Side-chain replacements in a minibinder against 5-formyltetrahydrofolate cyclo-ligase

The target was 5-formyltetrahydrofolate cyclo-ligase from Oceanospirillaceae, or possibly one domain of it. Its site consisted mainly of loops and a short helical stretch.

Target sequence: MNKTELRRHMRRQRRALNHRQRQQAAQQLLHSLRQSTHFQHSRHVAVYLTNDGEIDTSVFIRDLQRRGKTLYLPVLHPLRKGHLSFLPFNRQSRMIKNRFGISEPDFASHRAMPARFINLICMPLVAFDESGNRLGMGGGFYDRTLAFSRQPGNKPRLIGCAYELQKTAALPAEDWDIPLTAIATDAGLHRFQAHAE

Starting binder, 77 residues: HFLTPFEMIQAAKEMMKKMAHGLDAAGKTKAFRKLYKLARSNGFSKKQARTVANIAFRAMGVSTDEVDQDKIVAEDN

The two are predicted to dock like this:
């Protein structure tokens, strides 16, 4: 199955879940994330709003808000094609609809947070394997945005968020893919060996 | 030295903040041209410079409807 077919397959599978299954998975995702010291102790956390049948992030976002964390959302970078920018997400954030109809902070109204100073990025994925290889939406936005992290210095930890059903057989490891610290699902937290901190 | 994309947008917003009061159409056109040229002098493309100026206007709640942006870009030859 090629990458395009796998993306279509996984989106179809997760769209088939009913409301009760999604609600239960959202709670289990929070429990899985709480097993991560990075989730518990990070002050600056980038998150994302659930779209297209993705596992519901609203439960863990509310938990981070209740704990006083500073949250950020990704938006398309207005000057760097194929890149993301991270904008503050709070009660005062001015929200607009992007060209996909998705709610996001207005870039004009916020100061972007450079990705290198974010402690933790919770990011979506379409598929993953037992080794921590992943398949994204196909635009390469996170990998391009985080390419700087291959060099020494400040960089965020990365936790992928997905349903356990998005786990698949071995995926190709791409040289430009930025490694994940962990993948959190409704079944647990998948840690990868080089990420004990 | 040249500004990064983040620095360019912030500088444009700060420059527009200083200019954004009581502007008539001519003043808006002059302000837009100034922001456009600032981005160009920092190595940003014509398309990027136009984007920078529009972001700065929107950040201050100032409409660009009265600005002939195509004319300003055409002047950059």
């Amino acid at each position: 199955m090629n990458k395009t077919e796998l993306r279509r397959h996984m989106r179809r599978q997760r769209r088939a879940l009913n409301h009760r299954q999604r609600q239960q998975a959202a709670q289990q995702l929070l429990h899985s994330l709480r097993q991560s010291t990075h989730f518990q102790h990070s002050r600056h956390v980038a998150v994302y709003l659930t779209n297209d049948g993705e596992i519901d992030t609203s439960v863990f976002i509310r938990d981070l808000q209740r704990r006083g964390k500073t949250l950020y959302l990704p938006v398309l970078h207005p000057l760097r094609k194929g890149h993301l920018s991270f904008l503050p997400f709070n009660r005062q954030s001015r929200m607009i609809k992007n060209r996909f109809g998705i709610s996001e902070p207005d870039f004009a109204s916020h100061r972007a947070m450079p990705a290198r100073f974010i402690n933790l990025i919770c990011m979506p994925l379409v598929a993953f394997d037992e080794s921590g290889n992943r398949l994204g939406m196909g635009g390469g936005f996170y990998d391009r945005t985080l390419a700087f992290s291959r060099q020494p210095g400040n960089k965020p930890r990365l936790i992928g968020c997905a349903y356990e059903l998005q786990k698949t057989a071995a995926l190709p490891a791409e040289d430009w893919d930025i490694p994940l610290t962990a993948i959190a699902t409704d079944a647990g937290l998948h840690r990868f060996q080089a990420h004990a901190e | 030295h040249f500004l990064t994309p983040f620095e360019m947008i912030q500088a444009a917003k700060e420059m527009m903040k200083k200019m954004a009061h009581g502007l008539d159409a001519a003043g808006k056109t002059k302000a837009f041209r100034k922001l456009y040229k600032l981005a160009r002098s920092n190595g940003f493309s014509k398309k990027q410079a136009r984007t920078v100026a529009n972001i700065a206007f929107r950040a201050m709640g100032v409409s660009t409807d009265e600005v002939d942006q195509d004319k300003i870009v055409a002047e950059d030859n």

All structures and binding effects described here were computed, and however reasonable they appear, none was measured.

In the starting model, helices 1 and 3 of the binder surrounded the target's loop residue Leu79 with Pro5, Ile9, Gln48, Thr51 and Val52. The target's helical Ala108 lay against binder residues Lys13, Ile55, Arg58 and Ala59, with the charged target residues Asp106 and Arg111 nearby. At each step a script altered the best design so far, called the template, and the variant was compared with it.

The first replacement, alanine 59 to isoleucine, gave a poorer predicted binder. In helix 3 of the template, Ala59 had rested against the target's Ala108. The variant could not be placed reliably on the target, but a branched side chain may have been too bulky where two small residues had met.

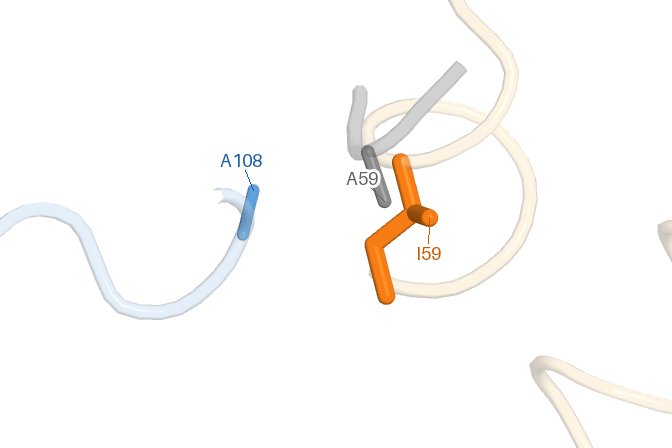
Alanine 59 to isoleucine near target Ala108, with the old side chain in gray, the new one in orange and the target in blue. Here and below, any dashes link polar atoms that lie close in one sampled model; the text counts only contacts that most of the models share.

Proline 5 to leucine, combined with arginine 58 to lysine, ranked lower. Pro5 in helix 1 had touched the target's Leu79 and Arg80, while Arg58 in helix 3 had formed a salt bridge with target Asp106 and leaned on Ala108. The new arrangement was uncertain, and either replacement could have caused the loss.

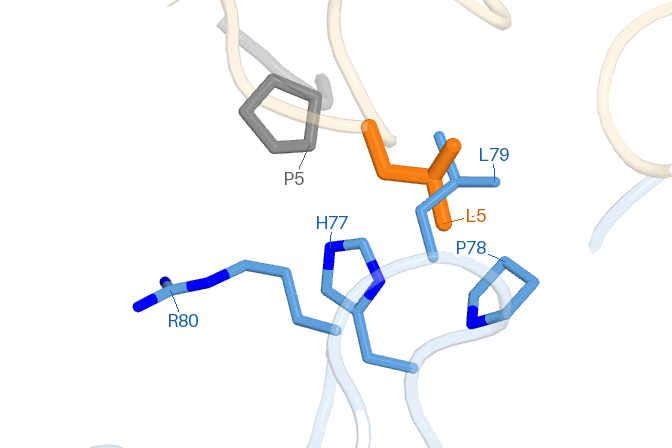
Proline 5 to leucine, overlaid on the template's pose, with target His77, Pro78, Leu79 and Arg80.

Changing isoleucine 9 to proline and alanine 59 to glycine was predicted to destabilize the complex. Ile9 in helix 1 had made hydrophobic contact with the target's Leu79 and Phe107. No dependable pose emerged. Proline tends to disrupt a helix, and glycine both loosens one and lacks the methyl group that had met target Ala108, so both were plausible liabilities.

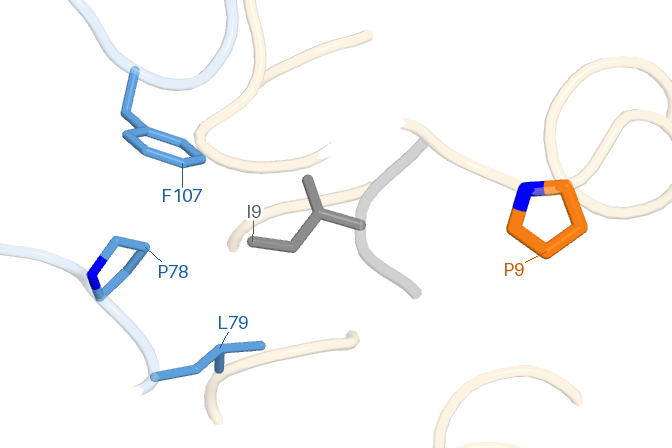
Isoleucine 9 to proline, overlaid on the template's pose, with target Pro78, Leu79 and Phe107.

With isoleucine 9 to valine alone, the design ranked lower. Valine keeps the branched, nonpolar character of isoleucine but has one carbon fewer. Although its contacts could not be established, the result suggested that the full length of Ile9 helped it reach both Leu79 and Phe107 of the target.

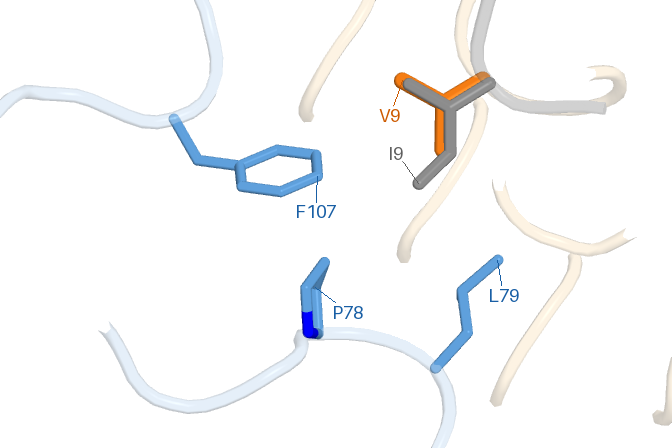
Isoleucine 9 to valine beside target Pro78, Leu79 and Phe107.

The next step paired proline 5 to leucine with phenylalanine 44 to isoleucine and produced a poorer predicted binder. Pro5 had sat against target Leu79 and Arg80, and Phe44, in a binder loop, had only grazed Leu79. The variant's placement was unresolved. Both designs carrying Leu5 had now lost ground, which hinted that the compact proline ring suited this loop, but neither isolated that replacement.

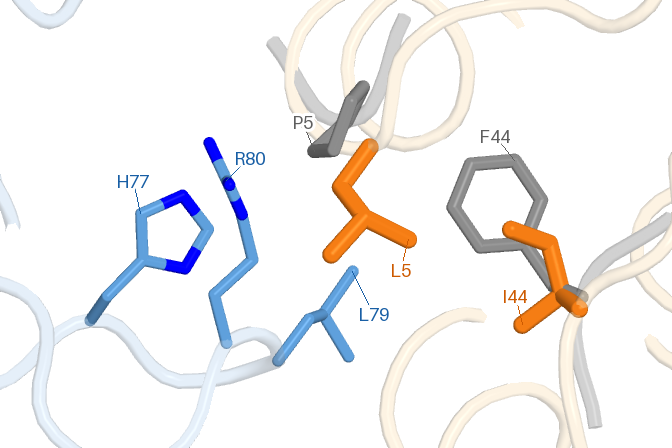
Proline 5 to leucine and phenylalanine 44 to isoleucine, with target His77, Leu79 and Arg80.

Made by itself, arginine 58 to lysine was predicted to destabilize the complex. Keeping a positive charge opposite the target's Asp106 was therefore not enough. The model gave no trustworthy position for the lysine, but arginine's longer reach and broad guanidinium group may have been needed to engage the carboxylate while lying along target Ala108.

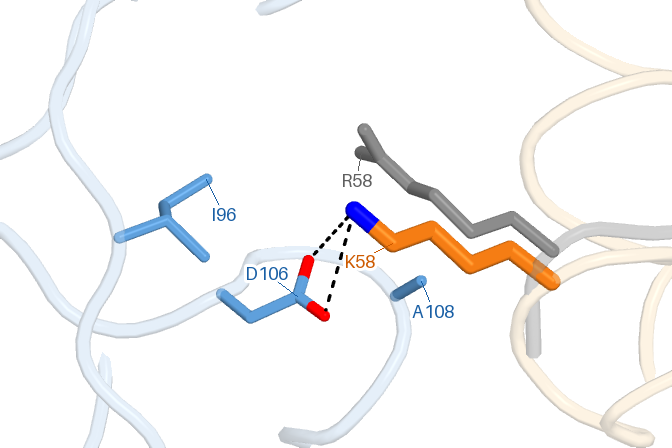
Arginine 58 to lysine with target Ile96, Asp106 and Ala108.

A variant carrying phenylalanine 6 to aspartate and isoleucine 55 to arginine ranked lower, leaving the starting design as the template. Phe6 in helix 1 had contacted target Ala112, and Ile55 in helix 3 had nestled among target Pro78, Phe107 and Ala108. Each replacement put a charge where a nonpolar contact had been. No reliable complex was obtained, and this step could not separate their effects.

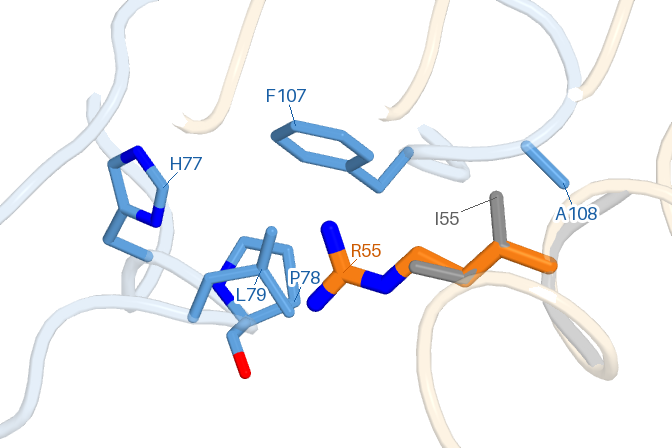
Isoleucine 55 to arginine, overlaid on the template's pose, with target His77, Pro78, Leu79, Phe107 and Ala108.

Glutamine 10 to glutamate, together with leucine 38 to phenylalanine, gave a better predicted binder, which became the template. Gln10 in helix 1 had lain against the target's Arg111. Glutamate, almost identical in shape, kept that contact and added a salt bridge. Position 38 in helix 2 had no persistent contact with the target before or after. The new charge pair was thus the likelier explanation, although an effect of Phe38 on the binder's fold could not be excluded.

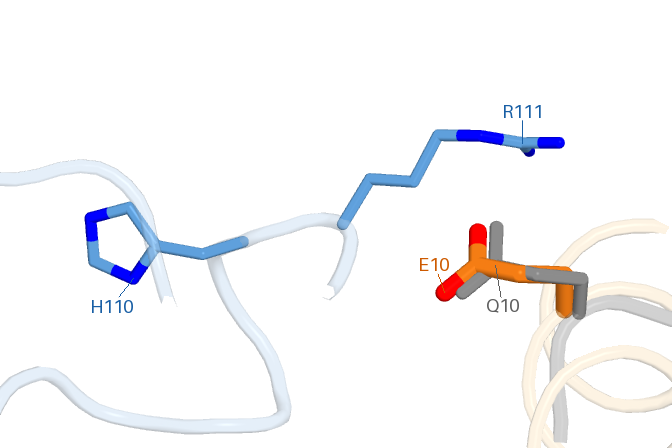
Glutamine 10 to glutamate with target His110 and Arg111.

After valine 52 to leucine and arginine 58 to glutamate, the design ranked far lower. Val52 in helix 3 had helped enclose target Leu79, and Arg58 had paired with target Asp106. With no credible pose, the reasons could only be inferred: glutamate would face a like charge in place of a salt bridge, and the larger leucine might crowd Leu79.

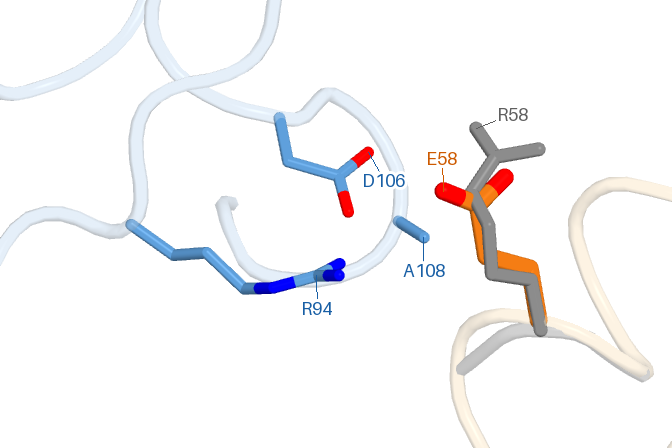
Arginine 58 to glutamate, overlaid on the template's pose, with target Arg94, Asp106 and Ala108.

Phenylalanine 2 to asparagine and glutamate 10 to tyrosine were jointly predicted to destabilize the complex. Phe2, in a loop, had made no lasting contact with the target, whereas Glu10 had held target Arg111. The variant's geometry remained in doubt. Neutral tyrosine could not preserve the salt bridge, which offered a likely reason without ruling out a role for Asn2.

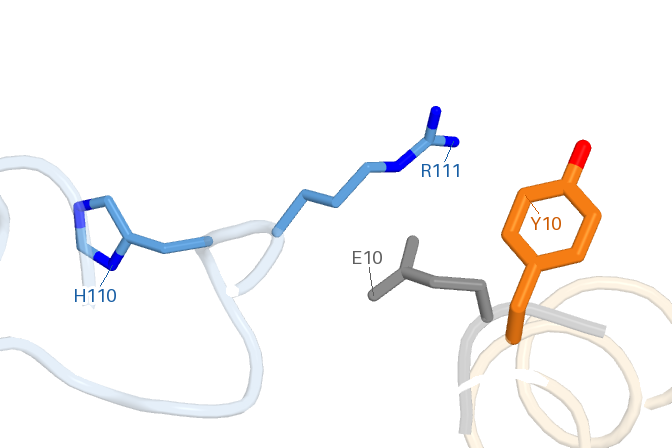
Glutamate 10 to tyrosine with target His110 and Arg111.

The combination of lysine 17 to arginine and lysine 47 to glutamate ranked higher, and both were carried forward. Neither residue at position 17 in helix 1 engaged the target consistently. In helix 3, Lys47 had also lacked a regular partner, while Glu47 just brushed the target's Lys81. Reversing the charge near that lysine may have helped, but so faint a contact did not fully explain the gain, and neither replacement was tested alone.

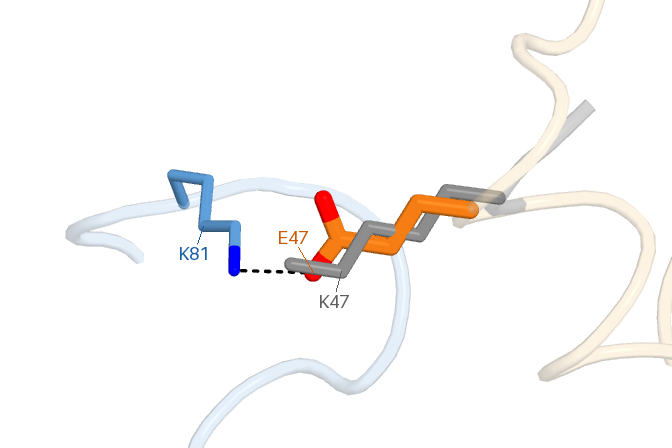
Lysine 47 to glutamate with target Lys81.

Reverting glutamate 10 to glutamine made a poorer predicted binder. The glutamine still lay against the target's Arg111 and formed a hydrogen bond to it, but the salt bridge was gone. Because this replacement was made alone and barely altered side-chain size, it pointed to the negative charge as the useful feature. The template kept Glu10.

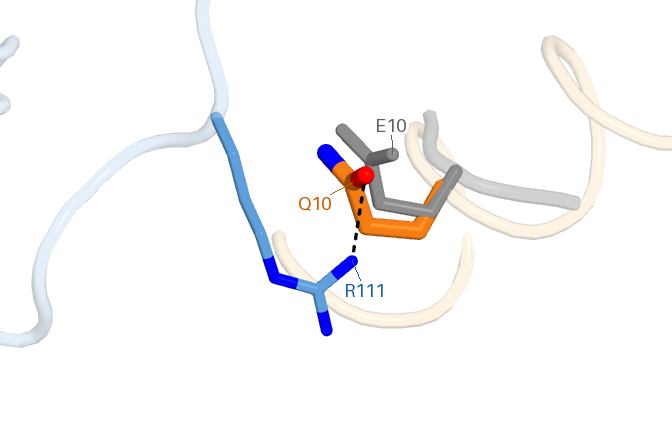
Glutamate 10 to glutamine with target Arg111.

Glutamate 10 to serine with lysine 13 to methionine was predicted to destabilize the complex greatly. In the template, Lys13 of helix 1 had donated hydrogen bonds to the backbone of target Phe107 and His110 while resting on Ala108. The variant had no well-defined binding position. Its side chains could supply neither those bonds nor the salt bridge to target Arg111, so both losses may have contributed.

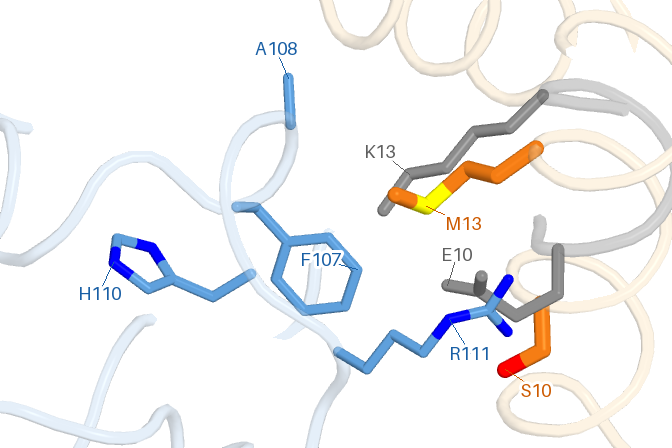
Lysine 13 to methionine and glutamate 10 to serine, with target Phe107, Ala108, His110 and Arg111.

On its own, lysine 13 to methionine gave a far poorer predicted binder. Even with Glu10 present, the complex could not be modelled with confidence. Methionine resembles the nonpolar stem of lysine but lacks its ammonium group, which suits the backbone carbonyls exposed at the end of a helix. Those bonds to the target's backbone therefore appeared to be a principal anchor.

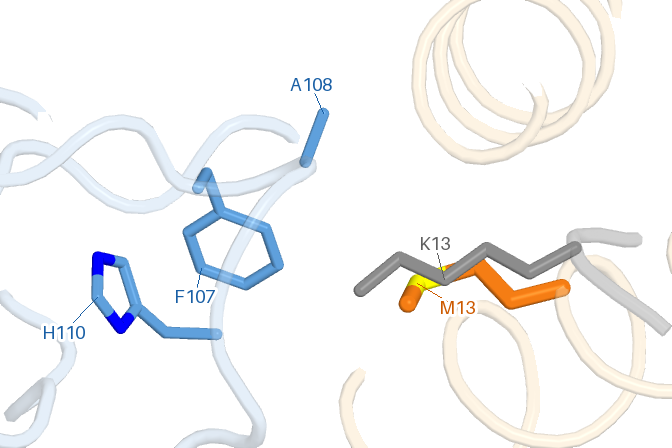
Lysine 13 to methionine with target Phe107, Ala108 and His110.

The replacement of phenylalanine 6 to glutamate was predicted to stabilize the complex and entered the template. The binder gave up a nonpolar contact with target Ala112 and gained a hydrogen bond to target His77. A carboxylate is a good acceptor for a histidine ring, and that pairing seemed to be worth more than an aromatic ring against a small alanine.

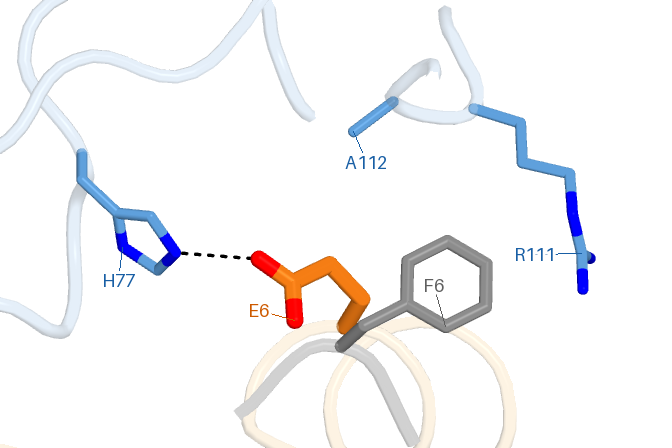
Phenylalanine 6 to glutamate with target His77, Arg111 and Ala112.

Shortening glutamate 6 to aspartate ranked higher and was retained. The hydrogen bond to target His77 persisted, so the contacts alone did not explain the difference. The shorter side chain may have lost less freedom in forming the same bond. The result also suggested that Arg55 had been the liability when it was paired with Asp6 earlier, although the template had changed in between.

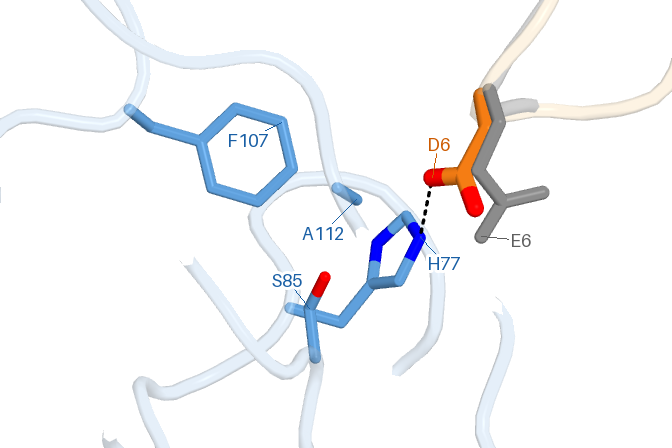
Glutamate 6 to aspartate with target His77, Ser85, Phe107 and Ala112.

This variant was the best design overall. It ranked far higher than the start, and its interface was predicted with confidence. Its net replacements were phenylalanine 6 to aspartate, glutamine 10 to glutamate, lysine 17 to arginine, leucine 38 to phenylalanine and lysine 47 to glutamate.

Final binder: HFLTPDEMIEAAKEMMRKMAHGLDAAGKTKAFRKLYKFARSNGFSKEQARTVANIAFRAMGVSTDEVDQDKIVAEDN

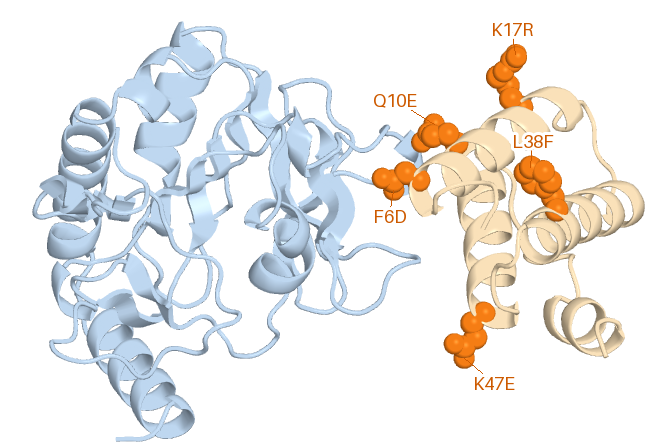
The whole final complex, with the target in pale blue, the binder in pale orange and side chains that differ from the start as orange spheres.

Overall, the predictions favored a binder that preserved the close fit around the target's Leu79 and Ala108 and matched the neighboring polar groups. The fit came from binder residues Pro5, Ile9, Phe44, Thr51, Val52, Ile55 and Ala59, with Gln48 bonding to the backbone of Leu79. Single replacements supported isoleucine over valine at position 9 and a small alanine over isoleucine at 59. Positions 5, 44, 52 and 55 were changed only in pairs, and 48 and 51 were never varied, so their requirements were less certain.

Among the binder's polar positions, the predictions favored lysine at 13 for the target backbone around Phe107 and His110, arginine at 58 for Asp106, glutamate at 10 for Arg111, and an acid at 6, preferably aspartate, for His77. Glutamate at 47, near target Lys81, was a possible further benefit. They weighed against removing the hydrogen-bond donor at 13, neutralizing position 10 or exchanging Arg58 even for lysine, and, more tentatively, against helix-breaking residues at the interface or a charge in place of Ile55.